The target is an antibiotic biosynthesis monooxygenase from Bacteroidota.

Target sequence: MITVKVTYTVQPAFAQQNLENIRRFMKDFREMEGFQYAVYTSADGNTFTHISHHNDAAVQQRVLAVPSFLAFQQQRDASGLTGEPQIEVLHLADAVRPII

Starting nanobody, numbered sequentially along the chain: QVQLQESGGGLVQAGGSLRLSCAASGRTDSTYITGWFRKAPGKEREFVAAIITFVNRIYYADSVKGRFAFSRDNAKNTVYLQMNSLKPEDTAVYYCVAKENEDLTVDKPELYDYWGQGTQVTVSS

In silico complex, binder last:
């Protein structure tokens, strides 16, 4: 299982658009299997954390190729992020229920 | 064990283009970064471009940004470097690199586990 955490902060003027773009790719993700994907926001709504779990690299590559997700990435990156996204590989230590 | 094999190097006039390829064999799913370094005589190895594969994020050295384009074909386990508007200072041996290390720093050669044999690019005026 491949687990990744990505955290980034957008310009406040872009935060609502970023959330709308996320909702669009999440709709497409719901038609797919073999992964879990969650998005969190900070209290001010400007910092986003994505946590993903994929059964394997093949599933991950399919998810990363979804057109609505690619469009989200392009728009977020073009919006003038306040710094580089922070990316971290995680290893599942335990869970109350199966993640996937 | 991952093995990397570069191709596509050669001699080209300034302003010209070349496309480098790197085919990976024996590759594991634990490879986090794949990319390109180059070495000119008398200089240290220089970062050129890399992708953090599991987030589709591509990084370029400032000296090549806008002129070089990194891409990959996952079905063929192959990455490419399209080099346009080539300059004499781009002359170097170009190395395909990959790493399994979870340190996601892209631009430090000592962090890369796998190196190809290199392909010579020579840009003449």
């Amino acid at each position: 299982m491949i687990t990744v955490k990505v955290t980034y902060t957008v310009q406040p003027a872009f935060a609502q658009q970023n959330l709308e773009n996320i909702r669009r790719f999440m709709k497409d993700f719901r038609e797919m299997e073999g992964f879990q994907y969650a998005v969190y926001t900070s209290a001010d709504g400007n910092t986003f954390t994505h946590i993903s779990h994929h059964n394997d690299a093949a599933v991950q590559q399919r998810v990363l190729a979804v057109p609505s997700f690619l469009a989200f990435q392009q728009q977020r990156d073009a919006s003038g992020l306040t710094g580089e996204p922070q990316i971290e590989v995680l290893h599942l230590a335990d869970a109350v229920r199966p993640i996937i | 064990q991952v093995q990397l094999q570069e191709s596509g190097g050669g001699l080209v006039q300034a302003g010209g283009s070349l496309r480098l390829s790197c085919a990976a064999s024996g590759r594991t799913d634990s490879t986090y970064i794949t990319g390109w370094f180059r070495k000119a005589p008398g200089k240290e190895r220089e970062f050129v471009a890399a992708i953090i594969t599991f987030v589709n994020r591509i990084y370029y050295a400032d000296s090549v940004k806008g002129r070089f384009a990194f891409s990959r074909d996952n079905a063929k386990n192959t990455v490419y470097l399209q080099m346009n508007s080539l300059k004499p200072e781009d002359t170097a041996v170009y190395y395909c690199v990959a790493k399994e290390n979870e340190d996601l720093t892209v631009d430090k050669p000592e962090l890369y586990d796998y190196w190809g044999q290199g392909t010579q690019v020579t840009v003449s005026s």

Nothing was measured in a lab: every structure and outcome here is a computed prediction.

Round 1. Would R57L/E102S hurt predicted binding relative to the starting design, our first reference? The binder's R57, in CDR2, forms salt bridges with target D77 and E84, rests on P85 and lies near the like-charged R76. Its E102, in CDR3, touches target V89 and hydrogen-bonds to H91.

Result: Yes, it is predicted to hurt. The variant has no reliable pose, perhaps because two charged anchors go at once. The reference stays.

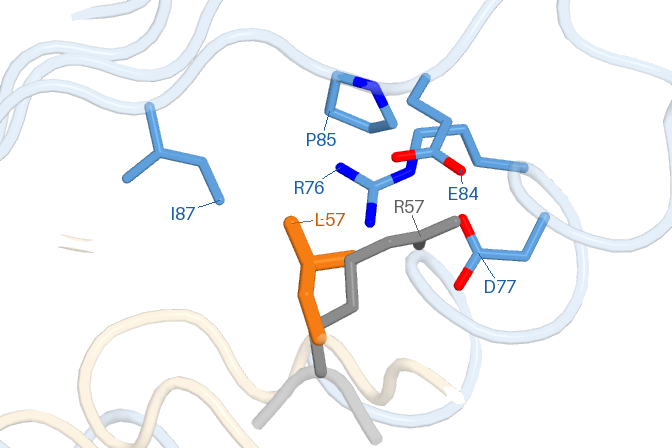
R57L near target R76, D77, E84 and P85, with the old side chain gray, the new one orange and target residues blue. In every panel, a dashed line is a polar contact in that particular model; the text goes by what most predictions agree on, which may be fewer bonds.

Round 2. Is weaker binding predicted for R57I/L104W? R57 holds the two target acids, and L104, in CDR3, lies against I87 on a target strand.

Result: Yes, far weaker binding is predicted. No dependable pose emerges. Isoleucine cannot form salt bridges and tryptophan may be too bulky, but their effects cannot be separated.

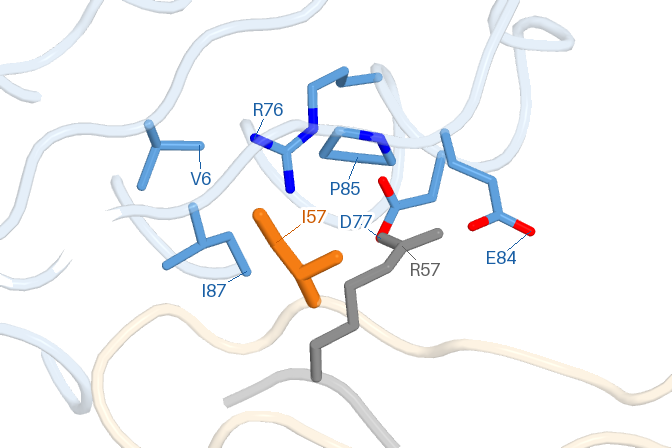
R57I beside target D77, E84 and P85.

Round 3. If only mutations predicted to improve binding are worth keeping, does Y59Q/L104P qualify? Y59, in CDR2, grazes target E84 and I87, while L104 leans on I87.

Result: It doesn't; predicted binding is about flat. P104 still meets I87 and Q59 brushes E84. Hydrogen bonds to target L64 and Q61 disappear, as does binder Y32's contact with V89, suggesting that these are not essential.

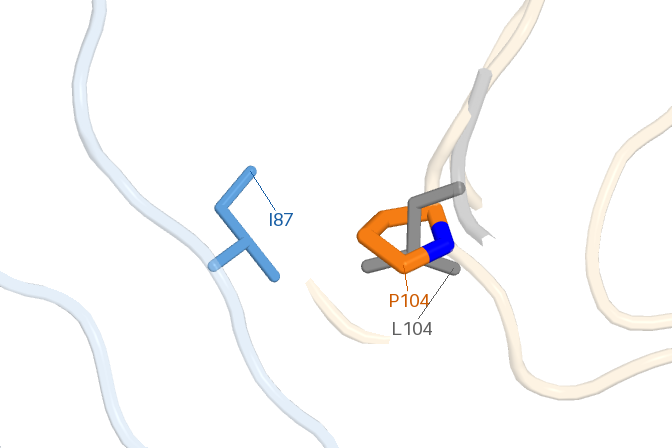
L104P next to target I87.

Round 4. Would F54D/E102K harm modelled binding? F54, in CDR2, covers the target's strand residues V4, I87 and V89, and E102 bonds to H91.

Result: Yes, the predicted harm is large. The complex cannot be placed with confidence. Putting a carboxylate on a hydrophobic patch is probably costly, and reversing the charge beside H91 may add to that.

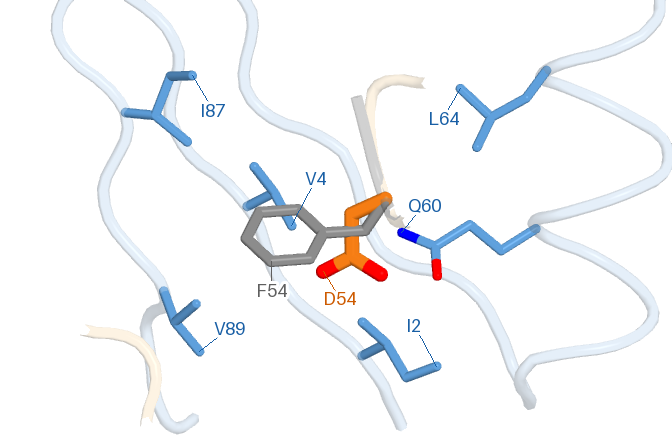
F54D laid onto the earlier design's pose, near target V4, I87 and V89.

Round 5. Would one expect I52K/F54D to bind less well than the reference? I52, in CDR2, only skims target I87, and F54 sits on the adjoining hydrophobic patch.

Result: Yes, much weaker binding is expected. Again the pose is uncertain. Both mutations bring charge to a nonpolar surface, and although F54D is shared with the previous round, it is never tried alone.

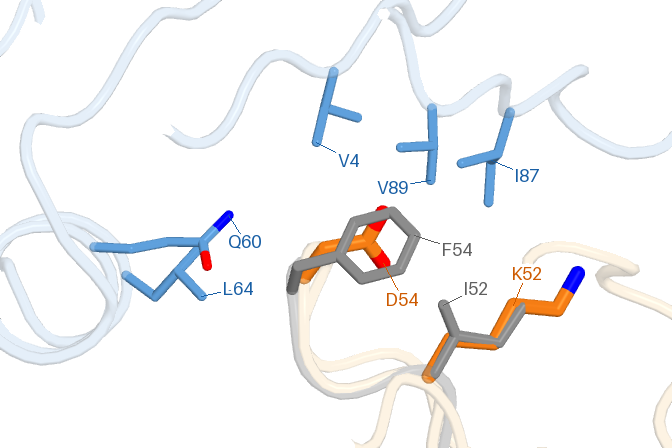
I52K/F54D laid onto the earlier design's pose, near target V4, I87 and V89.

Round 6. Does L104F earn a place by improving predicted binding? The leucine's one target partner is I87.

Result: It does; predicted binding rises, and this becomes the reference. F104 spans both I87 and V89, so the broader ring probably covers the strand better. CDR2 adjusts too: I52 settles on I87, while F54 leaves I87 and V89, reaches target Q60 and takes over V55's backbone hydrogen bond to Q73.

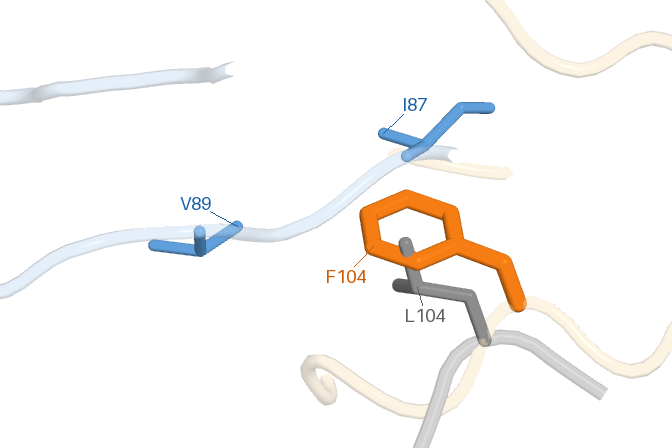
L104F against target I87 and V89.

Round 7. Would R57D/E102N weaken the modelled hold on the target? R57 pairs with target D77 and E84, and E102 contacts V89 and H91.

Result: Yes, it is predicted to weaken it greatly. No trustworthy pose is found. Aspartate would face two acids that likely repel it, and the shorter, neutral asparagine may fall short of H91.

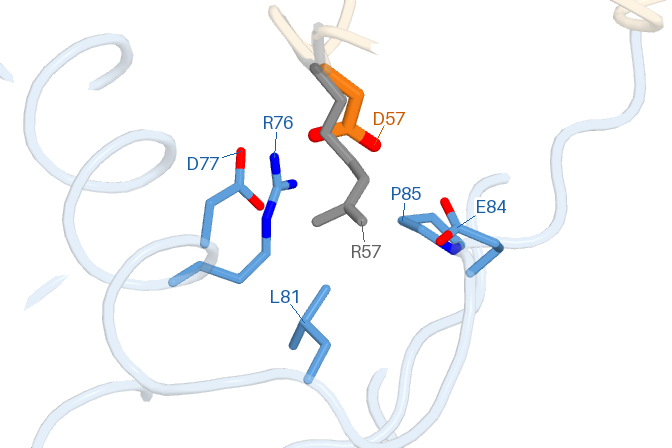
R57D laid onto the earlier design's pose, near target D77, E84 and P85.

Round 8. Is weaker binding to be expected from E102Y/F104I? Both original CDR3 residues touch target V89, with E102 also bonding to H91 and F104 covering I87.

Result: Yes, a steep drop is predicted. The pose is unresolved. Losing the carboxylate and shrinking the hydrophobic side chain could each contribute.

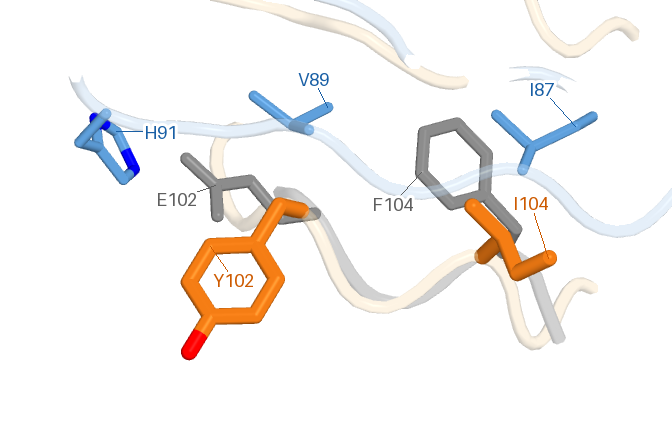
E102Y/F104I near target I87, V89 and H91.

Round 9. With a predicted gain in binding as the requirement, does Y32H/V55I pass? Y32, in CDR1, now has no lasting target contact. V55, in CDR2, touches target V6 and I87 and makes a backbone hydrogen bond to R76.

Result: It passes; modelled binding goes up, and both mutations enter the reference. I55 keeps the valine's contacts and adds target P85, while H32 stays clear and R57 packs less against D77. The extra methyl group plausibly fills a gap, though histidine's share of the gain is unknown.

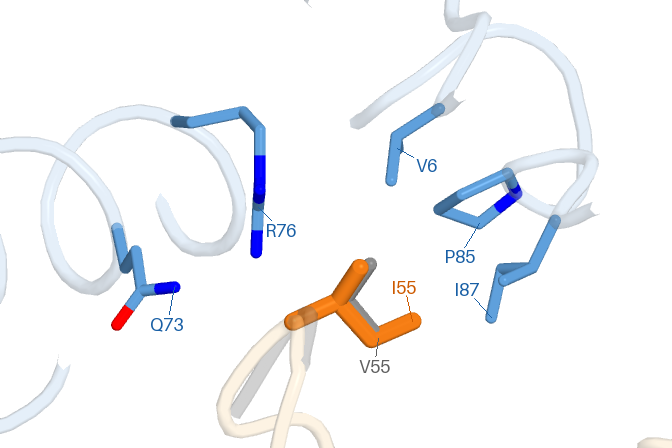
V55I among target V6, R76, P85 and I87.

Round 10. Would T31V hurt computed binding? T31, in CDR1, makes no persistent contact with the target.

Result: No, it is predicted to have no real effect, and the reference stays. V31 makes no steady contact either, which probably explains the indifference. Elsewhere, R57 regains its packing against target D77 and binder D29 loses its packing against Q61.

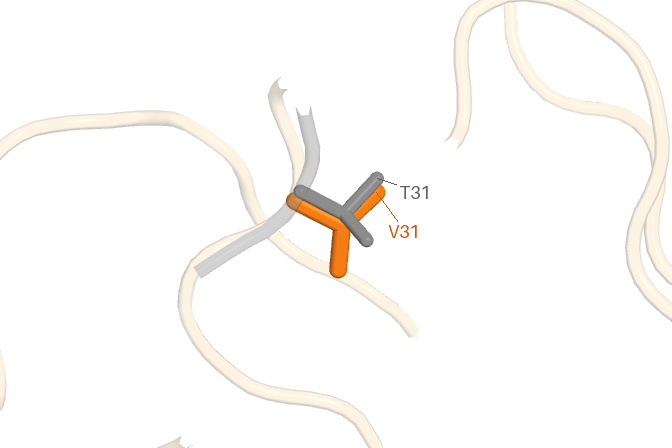
T31V, with no target residue near enough to draw.

Round 11. Would one expect R57K/E102F to bind less well? R57 bridges target D77 and E84, and E102 lies against V89 and H91, hydrogen-bonding to the latter.

Result: Yes, far poorer binding is expected. There is no convincing pose. Lysine keeps the charge but may not span two acids as arginine does, and phenylalanine cannot replace the hydrogen bond. Either could be responsible.

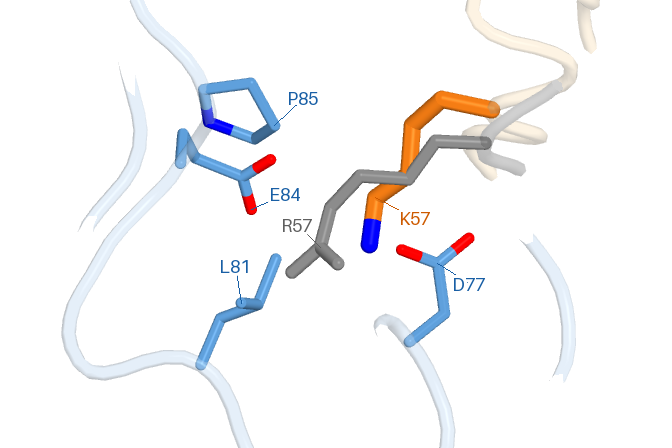
R57K near target D77, E84 and P85.

Round 12. Does R57Y/F104L qualify as a predicted improvement? R57 supplies the salt bridges to target D77 and E84, and F104 covers I87 and V89.

Result: It doesn't; predicted binding falls sharply. Y57 touches target D77, L81 and P85 but forms no salt bridge, and Y59 loses a hydrogen bond it had been making to E84. L104 still reaches I87 and V89. Lost charge pairing is a likely cause, although this also undoes the favorable L104F.

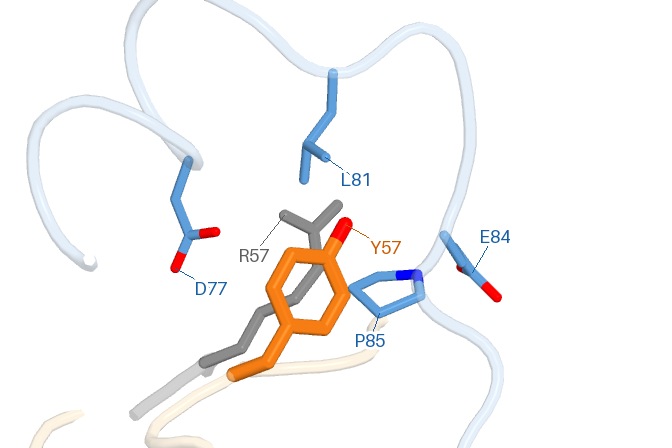
R57Y beside target D77, L81, E84 and P85.

Round 13. Would T53L/F54I be detrimental? In CDR2, T53 just brushes target L64, while F54 contacts V4 and Q60 and bonds through the backbone to Q73.

Result: No, it is predicted to help, and the pair joins the reference. L53 still only grazes L64, and I54 retains V4 and the Q73 bond but gives up Q60. R57 now packs against target D77, and Y59 against E84. The loop may seat better, but neither mutation can be credited alone.

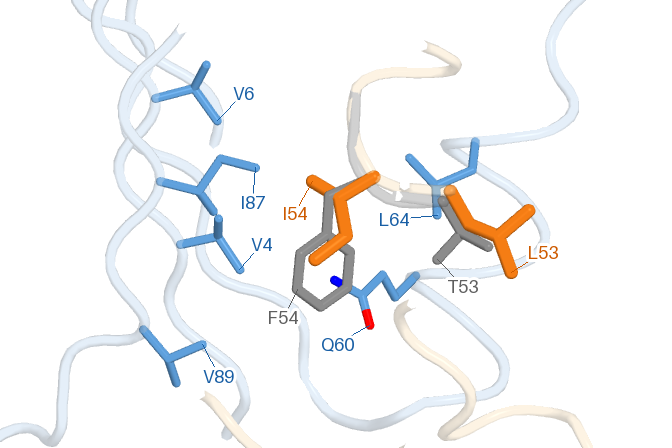
T53L/F54I near target V4, Q60 and L64.

Round 14. Is weaker binding predicted for I55V/F104Y? I55 nestles among target V6, P85 and I87, and F104 lies over I87 and V89.

Result: Yes, much weaker binding is predicted. V55 loses P85, while Y104 keeps both partners and I54 gains I87. These small changes hardly explain so large a drop, though tyrosine's hydroxyl may be poorly accommodated near the nonpolar strand.

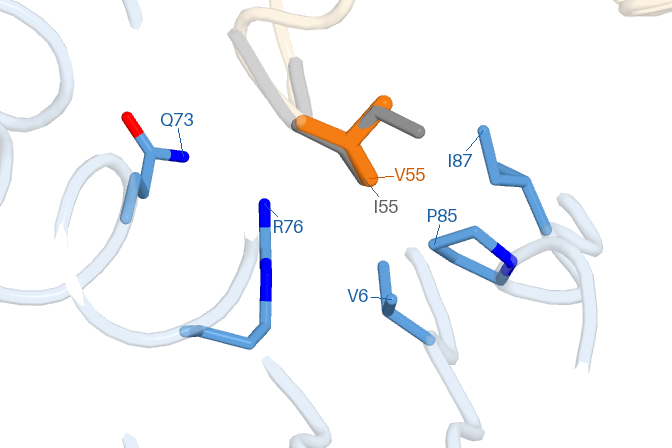
I55V among target V6, R76, P85 and I87.

Round 15. If the test is better predicted binding, does Y59V/E102S meet it? Y59 leans on and hydrogen-bonds to target E84, and E102 touches V89 and bonds to H91.

Result: It doesn't; computed binding drops a long way. V59 has no stable contact and S102 keeps only V89, while I52 slips off target I87. Two hydrogen bonds vanish together, probably because both replacements are too short and valine is nonpolar.

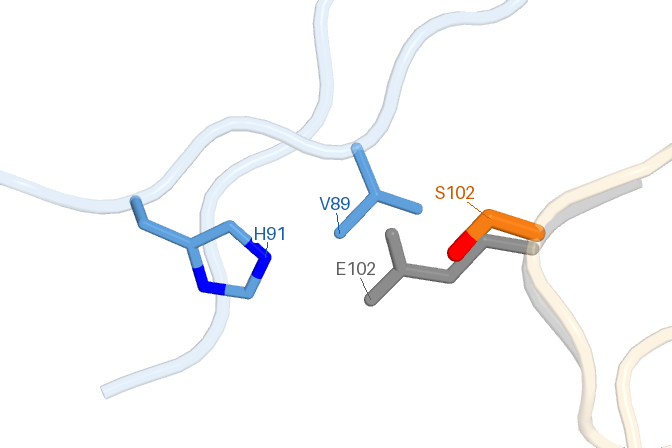
E102S near target V89 and H91.

Round 16. Would R57Y alone hurt modelled binding? The arginine rests against target D77 and P85 and forms salt bridges with D77 and E84.

Result: Yes, it is predicted to hurt badly. Y57 touches D77, L81, E84 and P85, yet both salt bridges are gone, and Y59's hydrogen bond moves from E84 to the P85 backbone. This single mutation suggests that wider packing cannot substitute for charge pairing at this acidic site.

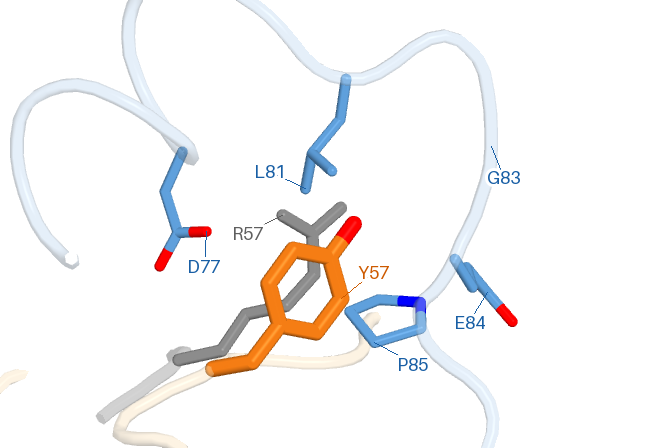
R57Y next to target D77, L81, E84 and P85.

Round 17. Would one expect E102M to bind less well than the reference? The glutamate touches target V89 and hydrogen-bonds to H91.

Result: Yes, weaker binding is expected. M102 preserves the V89 contact but not the H91 bond, and I52 loses target I87. Methionine has similar reach, so the polar tip appears to be what counts.

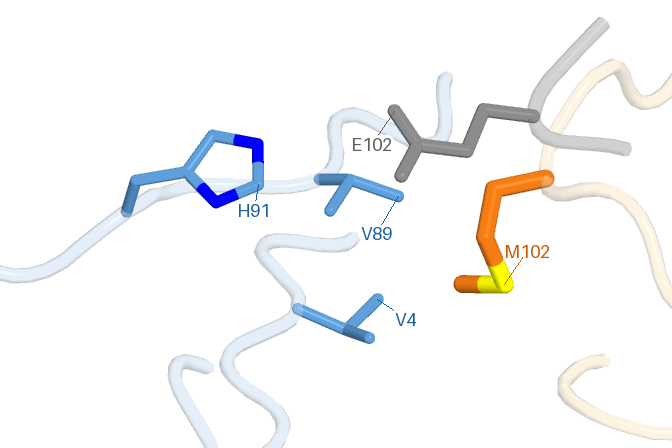
E102M near target V4, V89 and H91.

Round 18. Does I55P/N56S qualify on the grounds of better computed binding? I55 contacts target V6, P85 and I87 and makes a backbone hydrogen bond to R76, while N56, also in CDR2, rests against Q73.

Result: It doesn't; predicted binding is far lower. No firm pose is obtained. Proline lacks a backbone NH and may distort the loop, and serine offers Q73 less surface.

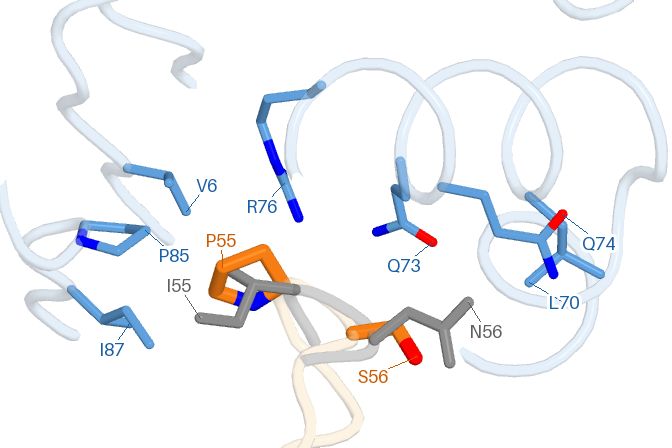
I55P/N56S laid onto the earlier design's pose, near target V6, Q73, R76 and I87.

The best design overall is the reference from round 13, carrying Y32H/T53L/F54I/V55I/L104F. Its interface is modelled with confidence, and it is predicted to bind far better than the start.

Final sequence: QVQLQESGGGLVQAGGSLRLSCAASGRTDSTHITGWFRKAPGKEREFVAAIILIINRIYYADSVKGRFAFSRDNAKNTVYLQMNSLKPEDTAVYYCVAKENEDFTVDKPELYDYWGQGTQVTVSS

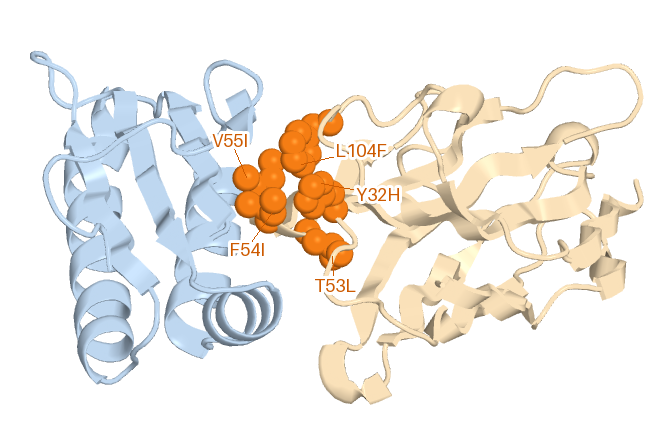
The final complex, with the target pale blue, the binder pale orange and side chains that differ from the start as orange spheres.

The predictions favor a binder that covers the target's strand residues V4, V6, I87 and V89 with hydrophobic side chains. Phenylalanine at binder position 104 has the most direct support, while isoleucines at 54 and 55 each arrive in a favorable pair, and I52 adds contact with I87. The backbone at 54 and 55 also hydrogen-bonds to the target helix at Q73 and R76.

Around that patch, the predictions favor specific polar partners: arginine at 57 for target D77 and E84, and glutamate at 102 for H91. Binder Y59 bonds to E84 and D29 touches A57 and Q61, though neither is shown to be essential, and position 31 tolerates valine. The changes to avoid are replacing R57 or E102 and, on the less certain evidence of paired mutations, putting charge at 52 or 54, proline at 55 or tyrosine at 104.